The binder covers a largely acidic surface of a stress-response A/B barrel domain-containing protein from Pseudomonadota. Two loops rich in aspartate, the start of a helix and parts of the neighbouring strands make up this patch.

Target sequence: MLRQITMVRFKDDAPESVVDDIGTGFRDLVGVVPGIHRFEFGPNLALMDDTFHYALVIDFESEEAWQAYQEHPKHVDFANAFTPYIENAARAHYDVSG

Starting minibinder, 89 residues: GLTLDQLIDLLPEVDDESKEIKKQFKKLAKQLAKAKTKEELEEIGIEFMKAHRKYKDILAANGANPNGRATNQLSVLFRAKVRERLAAQ

In silico complex, binder last:
Amino acid sequence: MLRQITMVRFKDDAPESVVDDIGTGFRDLVGVVPGIHRFEFGPNLALMDDTFHYALVIDFESEEAWQAYQEHPKHVDFANAFTPYIENAARAHYDVSG
Amino acid sequence: GLTLDQLIDLLPEVDDESKEIKKQFKKLAKQLAKAKTKEELEEIGIEFMKAHRKYKDILAANGANPNGRATNQLSVLFRAKVRERLAAQ
């Protein structure tokens, strides 16, 4: 399986309601895209640093499933809608057993 | 877990400006408790995040650790309380 880790930091002036909408939007999107075996989204507890506010973990059954997710019209529309509120993001991809 | 007031009290004071920002955090926590509208809640959250960034910058500029546990957990808790209050509206 292919694991994607995404971490995001929101701009200081991003309303908290937008942050909640993003979380809901991810859950709804994952529910309609095939080939997803894990979805986790939650606030960083900031035990050592608060560079990023939230972390997202998605397991795709294959790189093909990941590409289908990236190109999915609902994902594209969702990503475009929340991009203006993001200060910084980081992404990593690696193979996991499963 | 610690309250907002307890976390604010644990914050280092490294100059007069950091002392004033700690007072600002206490004022914002009181405003959060009294806020009655979604607009007020969002404005309080935004003001807090701006002050928190400035506070961390002041710590770093004074050679203090900007990533102290109380410092970072204050932001986590404050944002969580804003979200909780918004959900109750």
């Amino acid at each position: 399986m292919l694991r994607q880790i995404t971490m995001v930091r929101f701009k200081d002036d991003a309303p908290e309601s937008v942050v909640d909408d993003i979380g809901t939007g991810f859950r709804d999107l994952v529910g309609v895209v095939p080939g997803i075996h894990r979805f986790e989204f939650g606030p960083n507890l900031a035990l050592m640093d608060d560079t990023f506010h939230y972390a997202l973990v998605i397991d795709f059954e294959s790189e093909e499933a990941w590409q289908a997710y990236q190109e999915h019209p609902k994902h594209v529309d969702f990503a475009n809608a929340f991009t203006p509120y993001i200060e910084n993001a980081a992404r990593a991809h690696y193979d996991v057993s499963g | 877990g610690l309250t907002l007031d307890q976390l604010i009290d644990l914050l280092p004071e490294v100059d007069d400006e950091s002392k004033e920002i700690k007072k600002q955090f206490k004022k914002l926590a009181k405003q959060l408790a009294k806020a009655k509208t979604k607009e007020e809640l969002e404005e309080i959250g935004i003001e807090f995040m701006k002050a928190h960034r400035k506070y961390k910058d002041i710590l770093a500029a004074n050679g203090a650790n900007p990533n102290g546990r109380a410092t970072n957990q204050l932001s986590v808790l404050f944002r969580a309380k804003v979200r909780e209050r918004l959900a109750a509206q």

The binder's third helix runs past target residues Asp12 to Ser17 and reaches Glu87 and Asp50. Its fourth helix and the loop before it meet the target's Asp49, Asp50, His53 and Glu16. All structures and outcomes described here are computed, and none is measured in an experiment. Each variant edits the binder, starting from the best design so far, and is compared with that design.

## Variant 1: Arg79 and Val82

With Arg79→Thr/Val82→Ile, the design ranks far lower. Both original residues lie on helix 4 against the target's Glu16, and Arg79 also forms a salt bridge with it and touches target His53. The variant cannot be placed reliably on the target, so its contacts are unknown. Losing a positive charge beside Glu16 may contribute, as may the bulkier isoleucine.

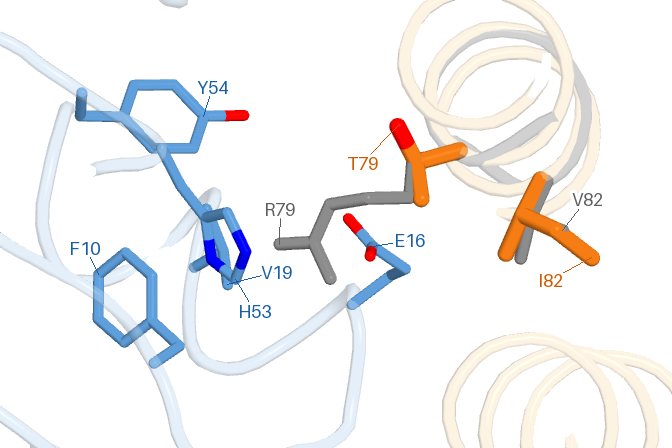
Arg79→Thr/Val82→Ile overlaid on the earlier pose, with old side chains in gray, new ones in orange and target residues, including Glu16 and His53, in blue. Each close-up shows one of several predicted models, with close polar atoms joined by dashes; some don't hold up in repeat predictions, and the text doesn't count them.

## Variant 2: Arg53 and Lys56

Arg53→Asp/Lys56→Tyr makes the modelled interface deteriorate sharply. On helix 3, Arg53 forms salt bridges with the target's Asp12 and Glu87, and Lys56 forms one with Asp50. No dependable pose emerges after the edits. A likely reason is that they remove positive charges and bring an acid to an already acidic surface.

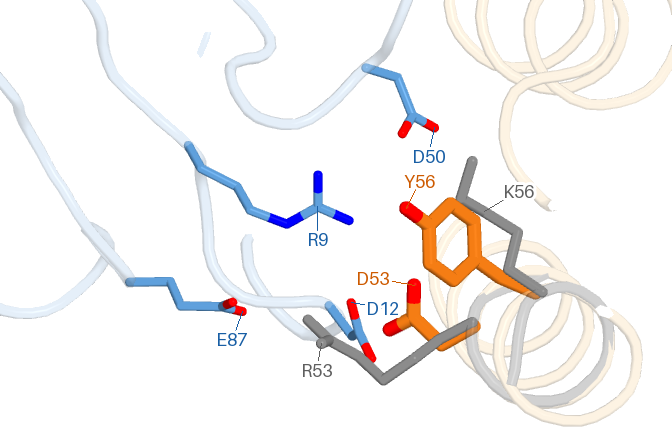
Arg53→Asp/Lys56→Tyr overlaid on the earlier pose, beside target Arg9, Asp12, Asp50 and Glu87.

## Variant 3: Met49 and Asn67

Met49→Lys/Asn67→Gln ranks higher, and both edits are carried forward. On helix 3, Met49 simply rests against the target's Asp12. Lysine keeps that contact and adds hydrogen bonds to the target backbone at Asp12 and Ala14, plus a salt bridge with Glu16. In the binder's loop, Gln67 stays against target Asp49 and gains a hydrogen bond to the backbone of Asp50. Both new side chains find polar partners, so either or both could account for the gain.

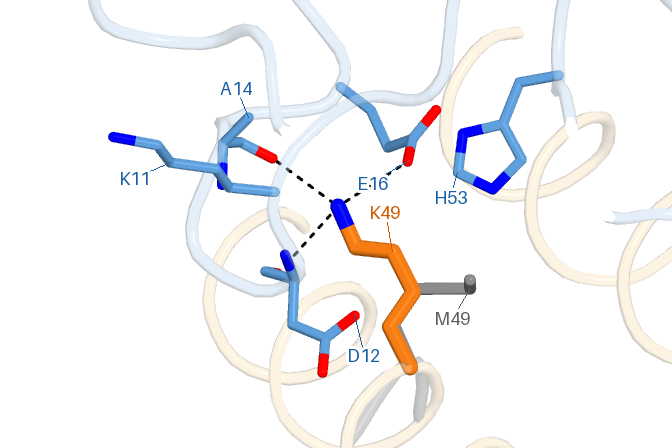
Met49→Lys among target Lys11, Asp12, Ala14 and Glu16.

## Variant 4: Glu42 and Lys56

A large drop in rank follows Glu42→Tyr/Lys56→Thr. Glu42, on helix 3, hydrogen-bonds to the target backbone at Glu16 and Ser17 and to the Ser17 side chain. These residues begin a helix, where exposed backbone NH groups typically welcome a carboxylate. Tyrosine keeps only the contact with target Pro15, while Thr56 gives up the salt bridge to target Asp50. New polar contacts from helix 4 apparently fail to make up for these losses.

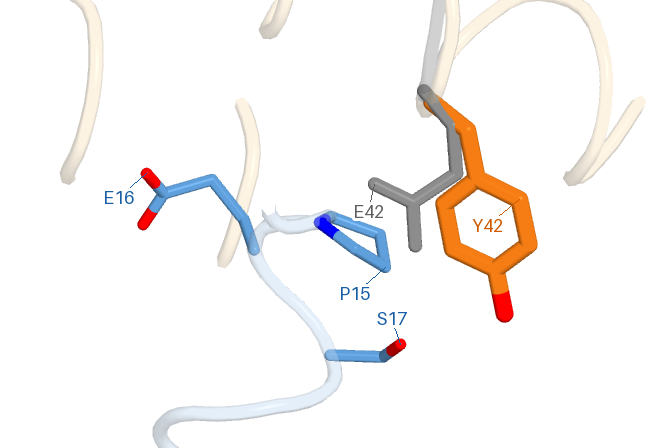
Glu42→Tyr beside target Pro15, Glu16 and Ser17.

## Variant 5: His52 and Gln67

The modelled interface deteriorates with His52→Asn/Gln67→Asn. Binder position 52 only grazes the target's Asp50 with either side chain. The shorter Asn67 still touches target Asp49 but lacks the hydrogen bond to the Asp50 backbone. That is the visible loss, although an effect of replacing His52 cannot be excluded.

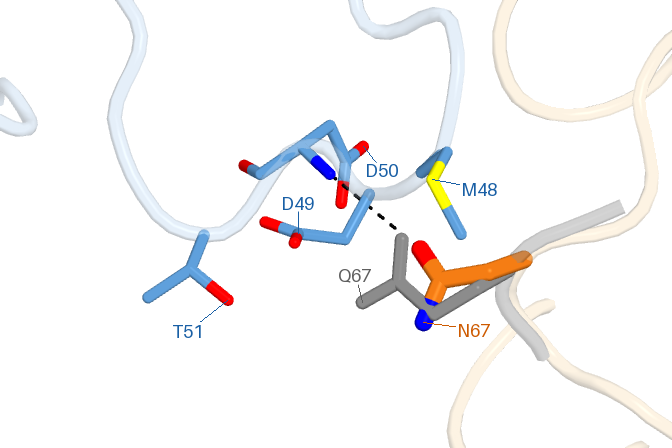
Gln67→Asn next to the target loop from Met48 to Thr51.

## Variant 6: Asn72

Asn72→Lys ranks lower. On helix 4, asparagine lies against the target's Ala46 and Asp50. Lysine keeps these neighbours, adds Met48 and Asp49, and hydrogen-bonds to the Met48 backbone. The contacts do not explain the decline, a reminder that touching more of the target need not improve a prediction.

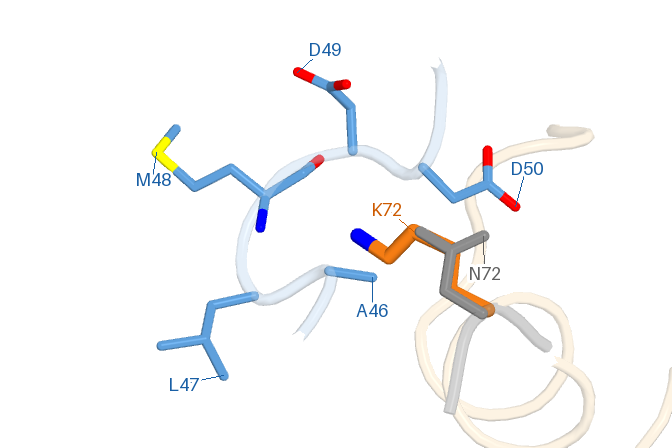
Asn72→Lys along the target loop from Ala46 to Asp50.

## Variant 7: Lys49 and Leu86

Lys49→Gly/Leu86→Gln falls far below the best design so far. Its placement is too uncertain for new contacts to be read. Glycine has no side chain to reproduce the bonds from Lys49 to the target's Asp12, Ala14 and Glu16, and it tends to destabilize helices. On helix 4, glutamine replaces a nonpolar residue that rests on target Glu16 and Ser17. Either change could be costly.

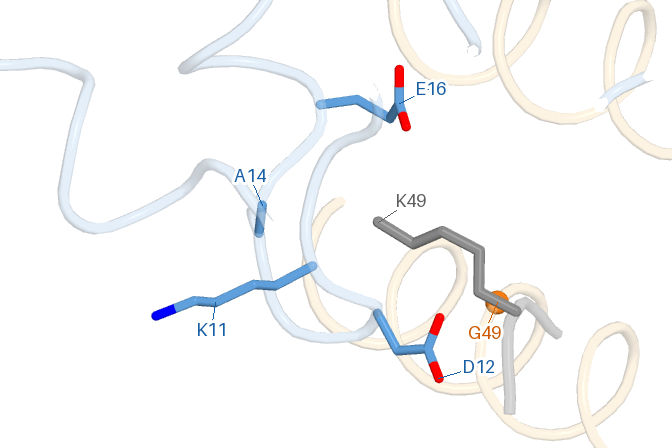
Lys49→Gly with target Lys11, Asp12, Ala14 and Glu16.

## Variant 8: Asp15

Asp15→Ser leaves the ranking essentially unchanged and is not kept. This binder loop position makes no lasting contact with the target before or after the edit, which probably explains why removing its charge matters so little.

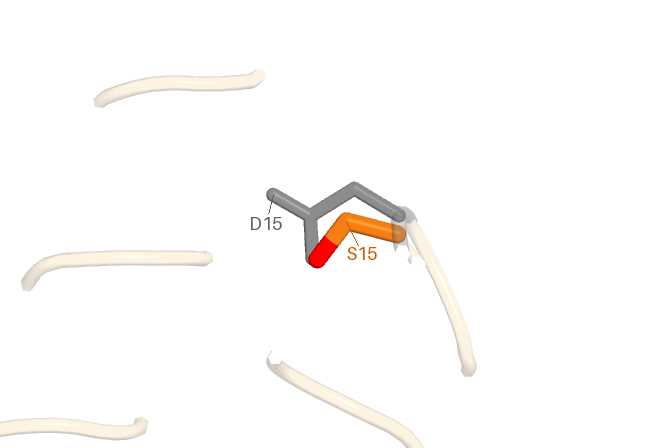
Asp15→Ser, with no target residue near enough to be drawn.

## Variant 9: Arg69

With Arg69→Phe, the modelled interface holds steady, and arginine stays. Both side chains only brush the target's Leu47 from helix 4. An aromatic ring could suit a leucine neighbour, but here it seems not to settle closely enough to help.

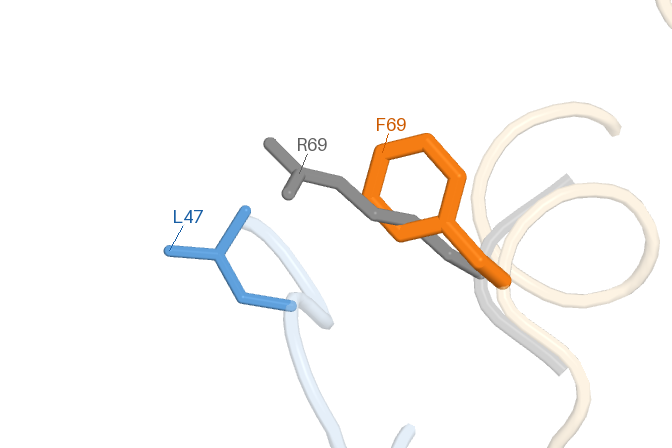
Arg69→Phe near target Leu47.

## Variant 10: Arg69 and Arg79

Arg69→Lys/Arg79→Lys ranks about the same and is not adopted. Position 69 remains at the fringe of target Leu47. Lys79 loses arginine's contact with target His53 but still lies against Glu16. This suggests that a long, positive side chain beside Glu16 matters more than arginine's particular shape.

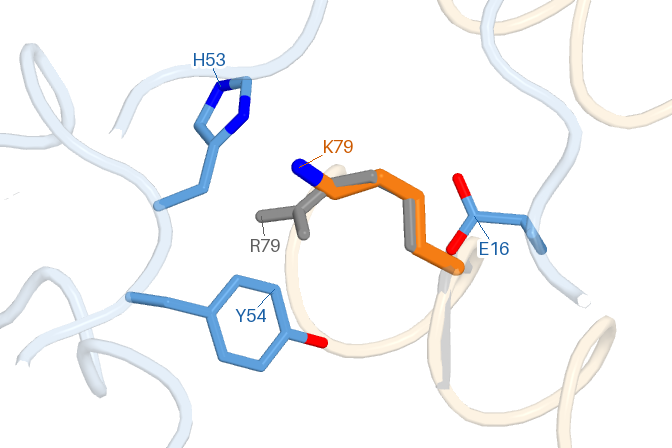
Arg79→Lys beside target Glu16, His53 and Tyr54.

## Variant 11: Gln67 and Gly68

Gln67→Asn/Gly68→Lys makes no appreciable difference to the rank, so neither loop edit is kept. Asn67 again loses the hydrogen bond to the target's Asp50 backbone, and Lys68, like glycine, finds no stable partner. Meanwhile, binder Lys56 and Asn72 gain contact with target Asp50 and Asp49, respectively. Either these compensate or the hydrogen bond is worth little, which cautions against blaming variant 5 on Asn67 alone.

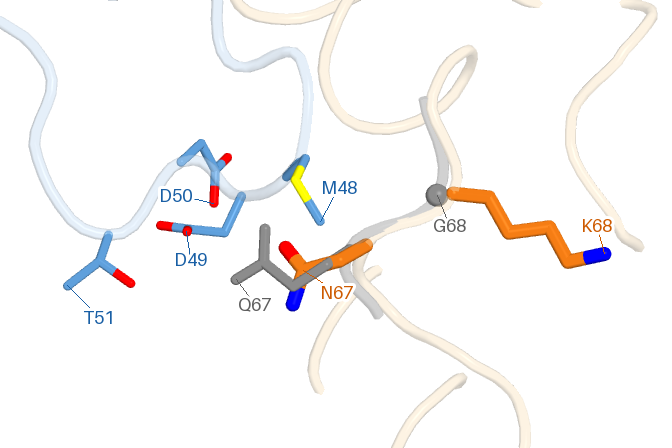
Gln67→Asn/Gly68→Lys next to target Met48, Asp49, Asp50 and Thr51.

## Variant 12: Lys56 and Gln67

Under Lys56→Arg/Gln67→Ser, the modelled interface deteriorates. Arg56 preserves the salt bridge with the target's Asp50 but brings its charge close to target Arg9. The small Ser67 loses glutamine's hold on target Asp49 and Asp50 and only skims that loop. Repulsion and lost contact are both plausible causes.

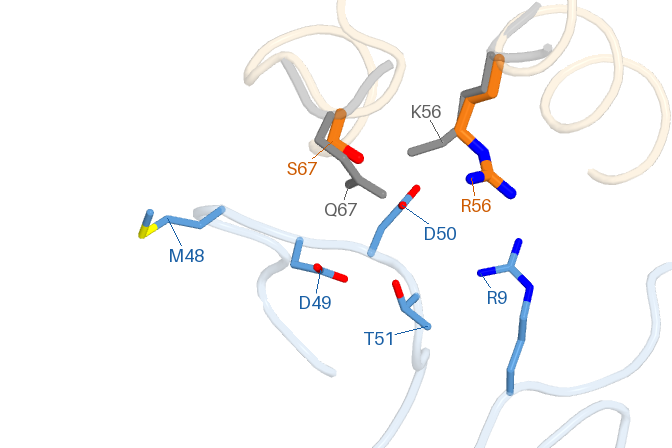
Lys56→Arg/Gln67→Ser with target Arg9 and the loop from Met48 to Thr51.

## Variant 13: Gln73 and Arg79

The design carrying Gln73→Arg/Arg79→Gly ranks lower. On helix 4, Gln73 lightly touches the target from Leu45 to Leu47, whereas arginine makes no persistent contact. Gly79 loses target His53 and hardly reaches Glu16. Removing the long, positive side chain could explain the decline, in line with variants 1 and 10, but the two edits are not separated.

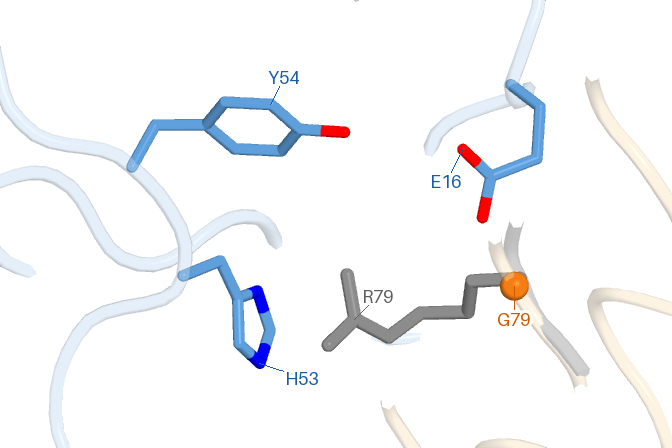
Arg79→Gly beside target Glu16, His53 and Tyr54.

## Variant 14: Glu42

The modelled interface improves with Glu42→Asp, which is carried forward. Aspartate makes the same contacts as glutamate, resting on the target's Pro15 and hydrogen-bonding to Glu16 and Ser17. The differences appear elsewhere: binder Lys49 gains a hydrogen bond to the target's Lys11 backbone, Arg69 settles against target Leu47, and Arg83 shifts from target Val19 to Asp20. A side chain shorter by one carbon may hold the same anchor while letting the rest of the binder sit more snugly.

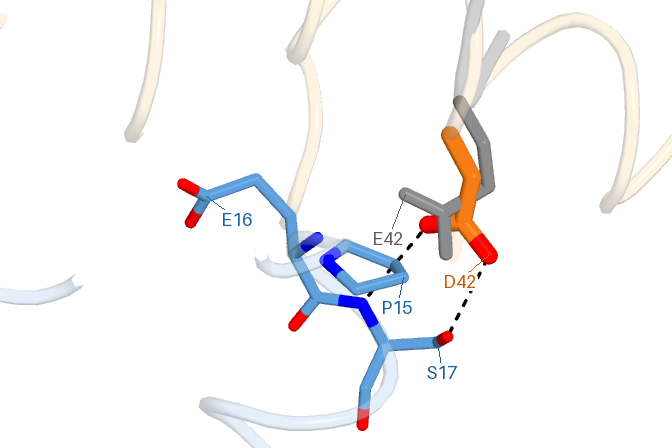
Glu42→Asp beside target Pro15, Glu16 and Ser17.

## Variant 15: Asp42

Asp42→Ser ranks far lower. Serine makes only faint contact with the target's Pro15 and none of the hydrogen bonds to Glu16 and Ser17. The recently gained contacts with target Lys11 and Asp20 also disappear. Because this edit comes alone, it is good evidence that the model favors a carboxylate here, and that being small and polar is not enough.

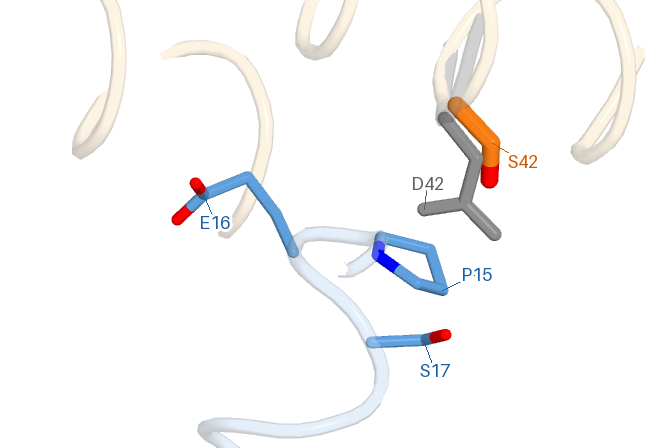
Asp42→Ser with target Pro15, Glu16 and Ser17.

## Variant 16: Val76 and Leu86

Val76→Leu/Leu86→Arg brings a severe deterioration of the modelled interface. On helix 4, position 76 touches the target's Leu45 either way, while Arg86 keeps target Ser17 but loses Glu16. The unedited Asp42 of the binder also loses its hydrogen bonds to Glu16 and Ser17. One or both larger side chains may push that anchor out of place, so it pays to inspect contacts beyond the edited residues.

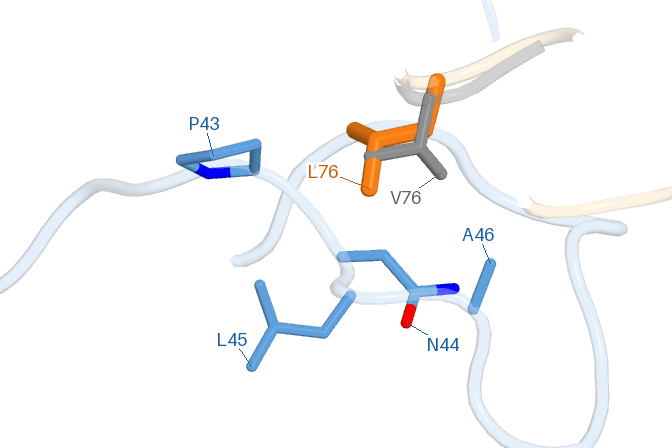
Val76→Leu near target Pro43, Asn44, Leu45 and Ala46.

## Variant 17: Arg79

With Arg79→Glu, the rank drops steeply. Arginine's contacts with the target's Glu16 and His53 give way to a negative charge close to Glu16, and the binder also loses contacts with target Lys11 and Leu47. Repulsion between the two glutamates is the likely cause, consistent with lysine being tolerated here.

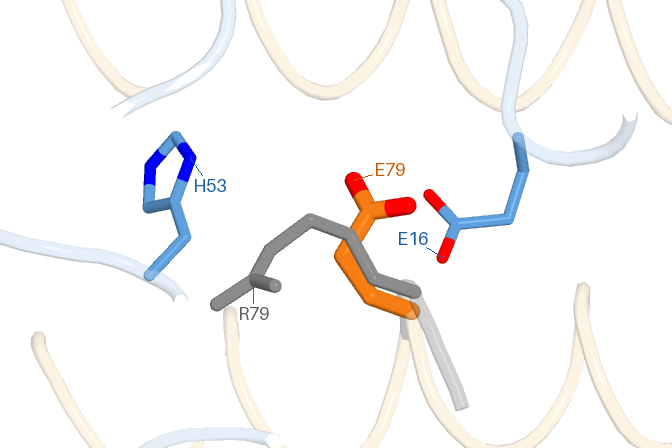
Arg79→Glu beside target Glu16 and His53.

## Variant 18: Arg53 and Arg69

Arg53→Leu/Arg69→His ranks much lower. Leucine removes a positive charge from beside the target's Arg9, but it also forfeits the salt bridges to Asp12 and Glu87. His69 only grazes target Leu47, and binder Lys49 loses contacts with target Lys11 and Asp12. Position 69 tolerates other edits on an earlier design, so suspicion falls on the lost salt bridges, though this pair cannot prove it.

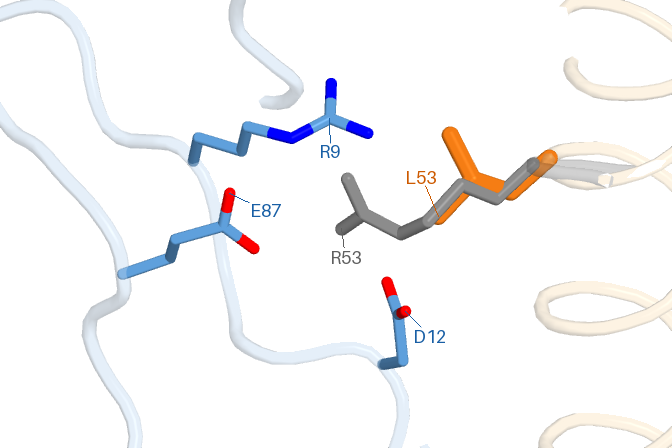
Arg53→Leu among target Arg9, Asp12 and Glu87.

## Variant 19: Lys49 and Arg69

The modelled interface deteriorates greatly with Lys49→Asp/Arg69→Trp. Asp49 of the binder still touches the target's Asp12, but the hydrogen bonds to the Lys11 and Ala14 backbone and the salt bridge with Glu16 are gone. Trp69 scarcely meets target Leu47. A carboxylate cannot donate hydrogen bonds as lysine does and probably sits poorly between two target acids, although tryptophan may add to the cost.

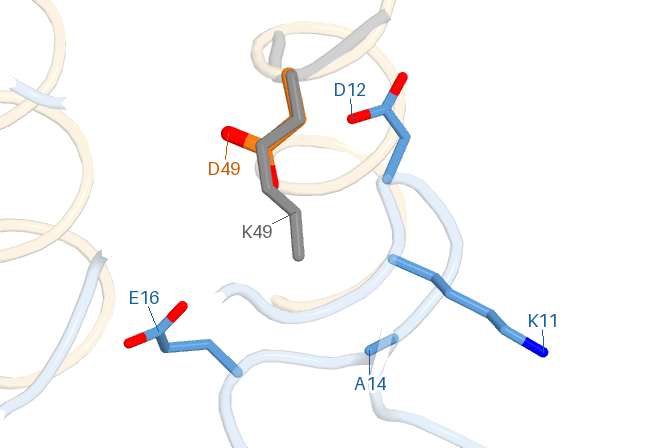
Lys49→Asp among target Lys11, Asp12, Ala14 and Glu16.

## What this target wants from a binder

The best design overall is variant 14, which carries Glu42→Asp/Met49→Lys/Asn67→Gln. It ranks far higher than the starting design, and its interface is predicted with confidence.

Final sequence: GLTLDQLIDLLPEVDDESKEIKKQFKKLAKQLAKAKTKEELDEIGIEFKKAHRKYKDILAANGANPQGRATNQLSVLFRAKVRERLAAQ

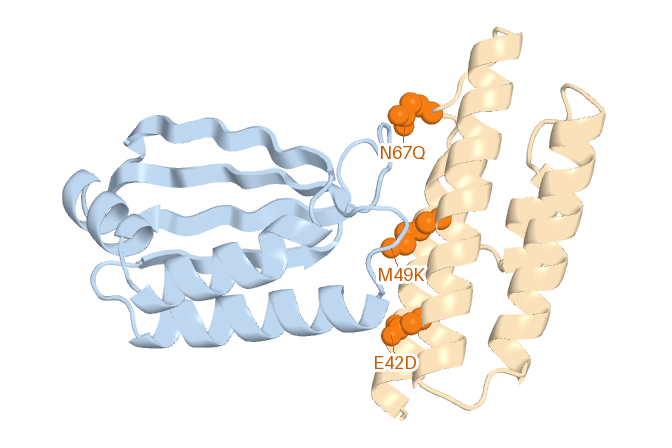
The whole final complex, with the target in pale blue, the binder in pale orange and the side chains that differ from the start as orange spheres.

The predictions favor an acidic anchor within a mostly positive binding face. The anchor is binder position 42, where a carboxylate caps the start of the target helix at Glu16 and Ser17, and aspartate ranks above glutamate.

The favored positive residues each face a target acid: Lys49 reaches Glu16 and the nearby loop backbone, Arg53 bridges Asp12 and Glu87, Lys56 pairs with Asp50, and arginine or lysine at 79 lies against Glu16. Much of this evidence comes from paired edits, so individual contributions remain uncertain. Binder Arg83 also forms a salt bridge with Glu16 but is never varied.

Around these, the best model has Gln67 against the target's Asp49 and Asp50, Asn72 against Asp50, and the nonpolar Val76 and Leu86 against Leu45 and the helix start, respectively. Binder positions 15 and 69 appear more forgiving, at least before Asp42 is introduced.

The predictions disfavor losing the carboxylate at 42, placing acids at 49, 53 or 79, and cutting the long basic side chains down to small ones. They also give no general reward for extra positive charge, since the variants with lysine at 72 or arginine at 86 rank lower. Charge appears to help where it meets a specific partner and leaves the anchor at 42 undisturbed.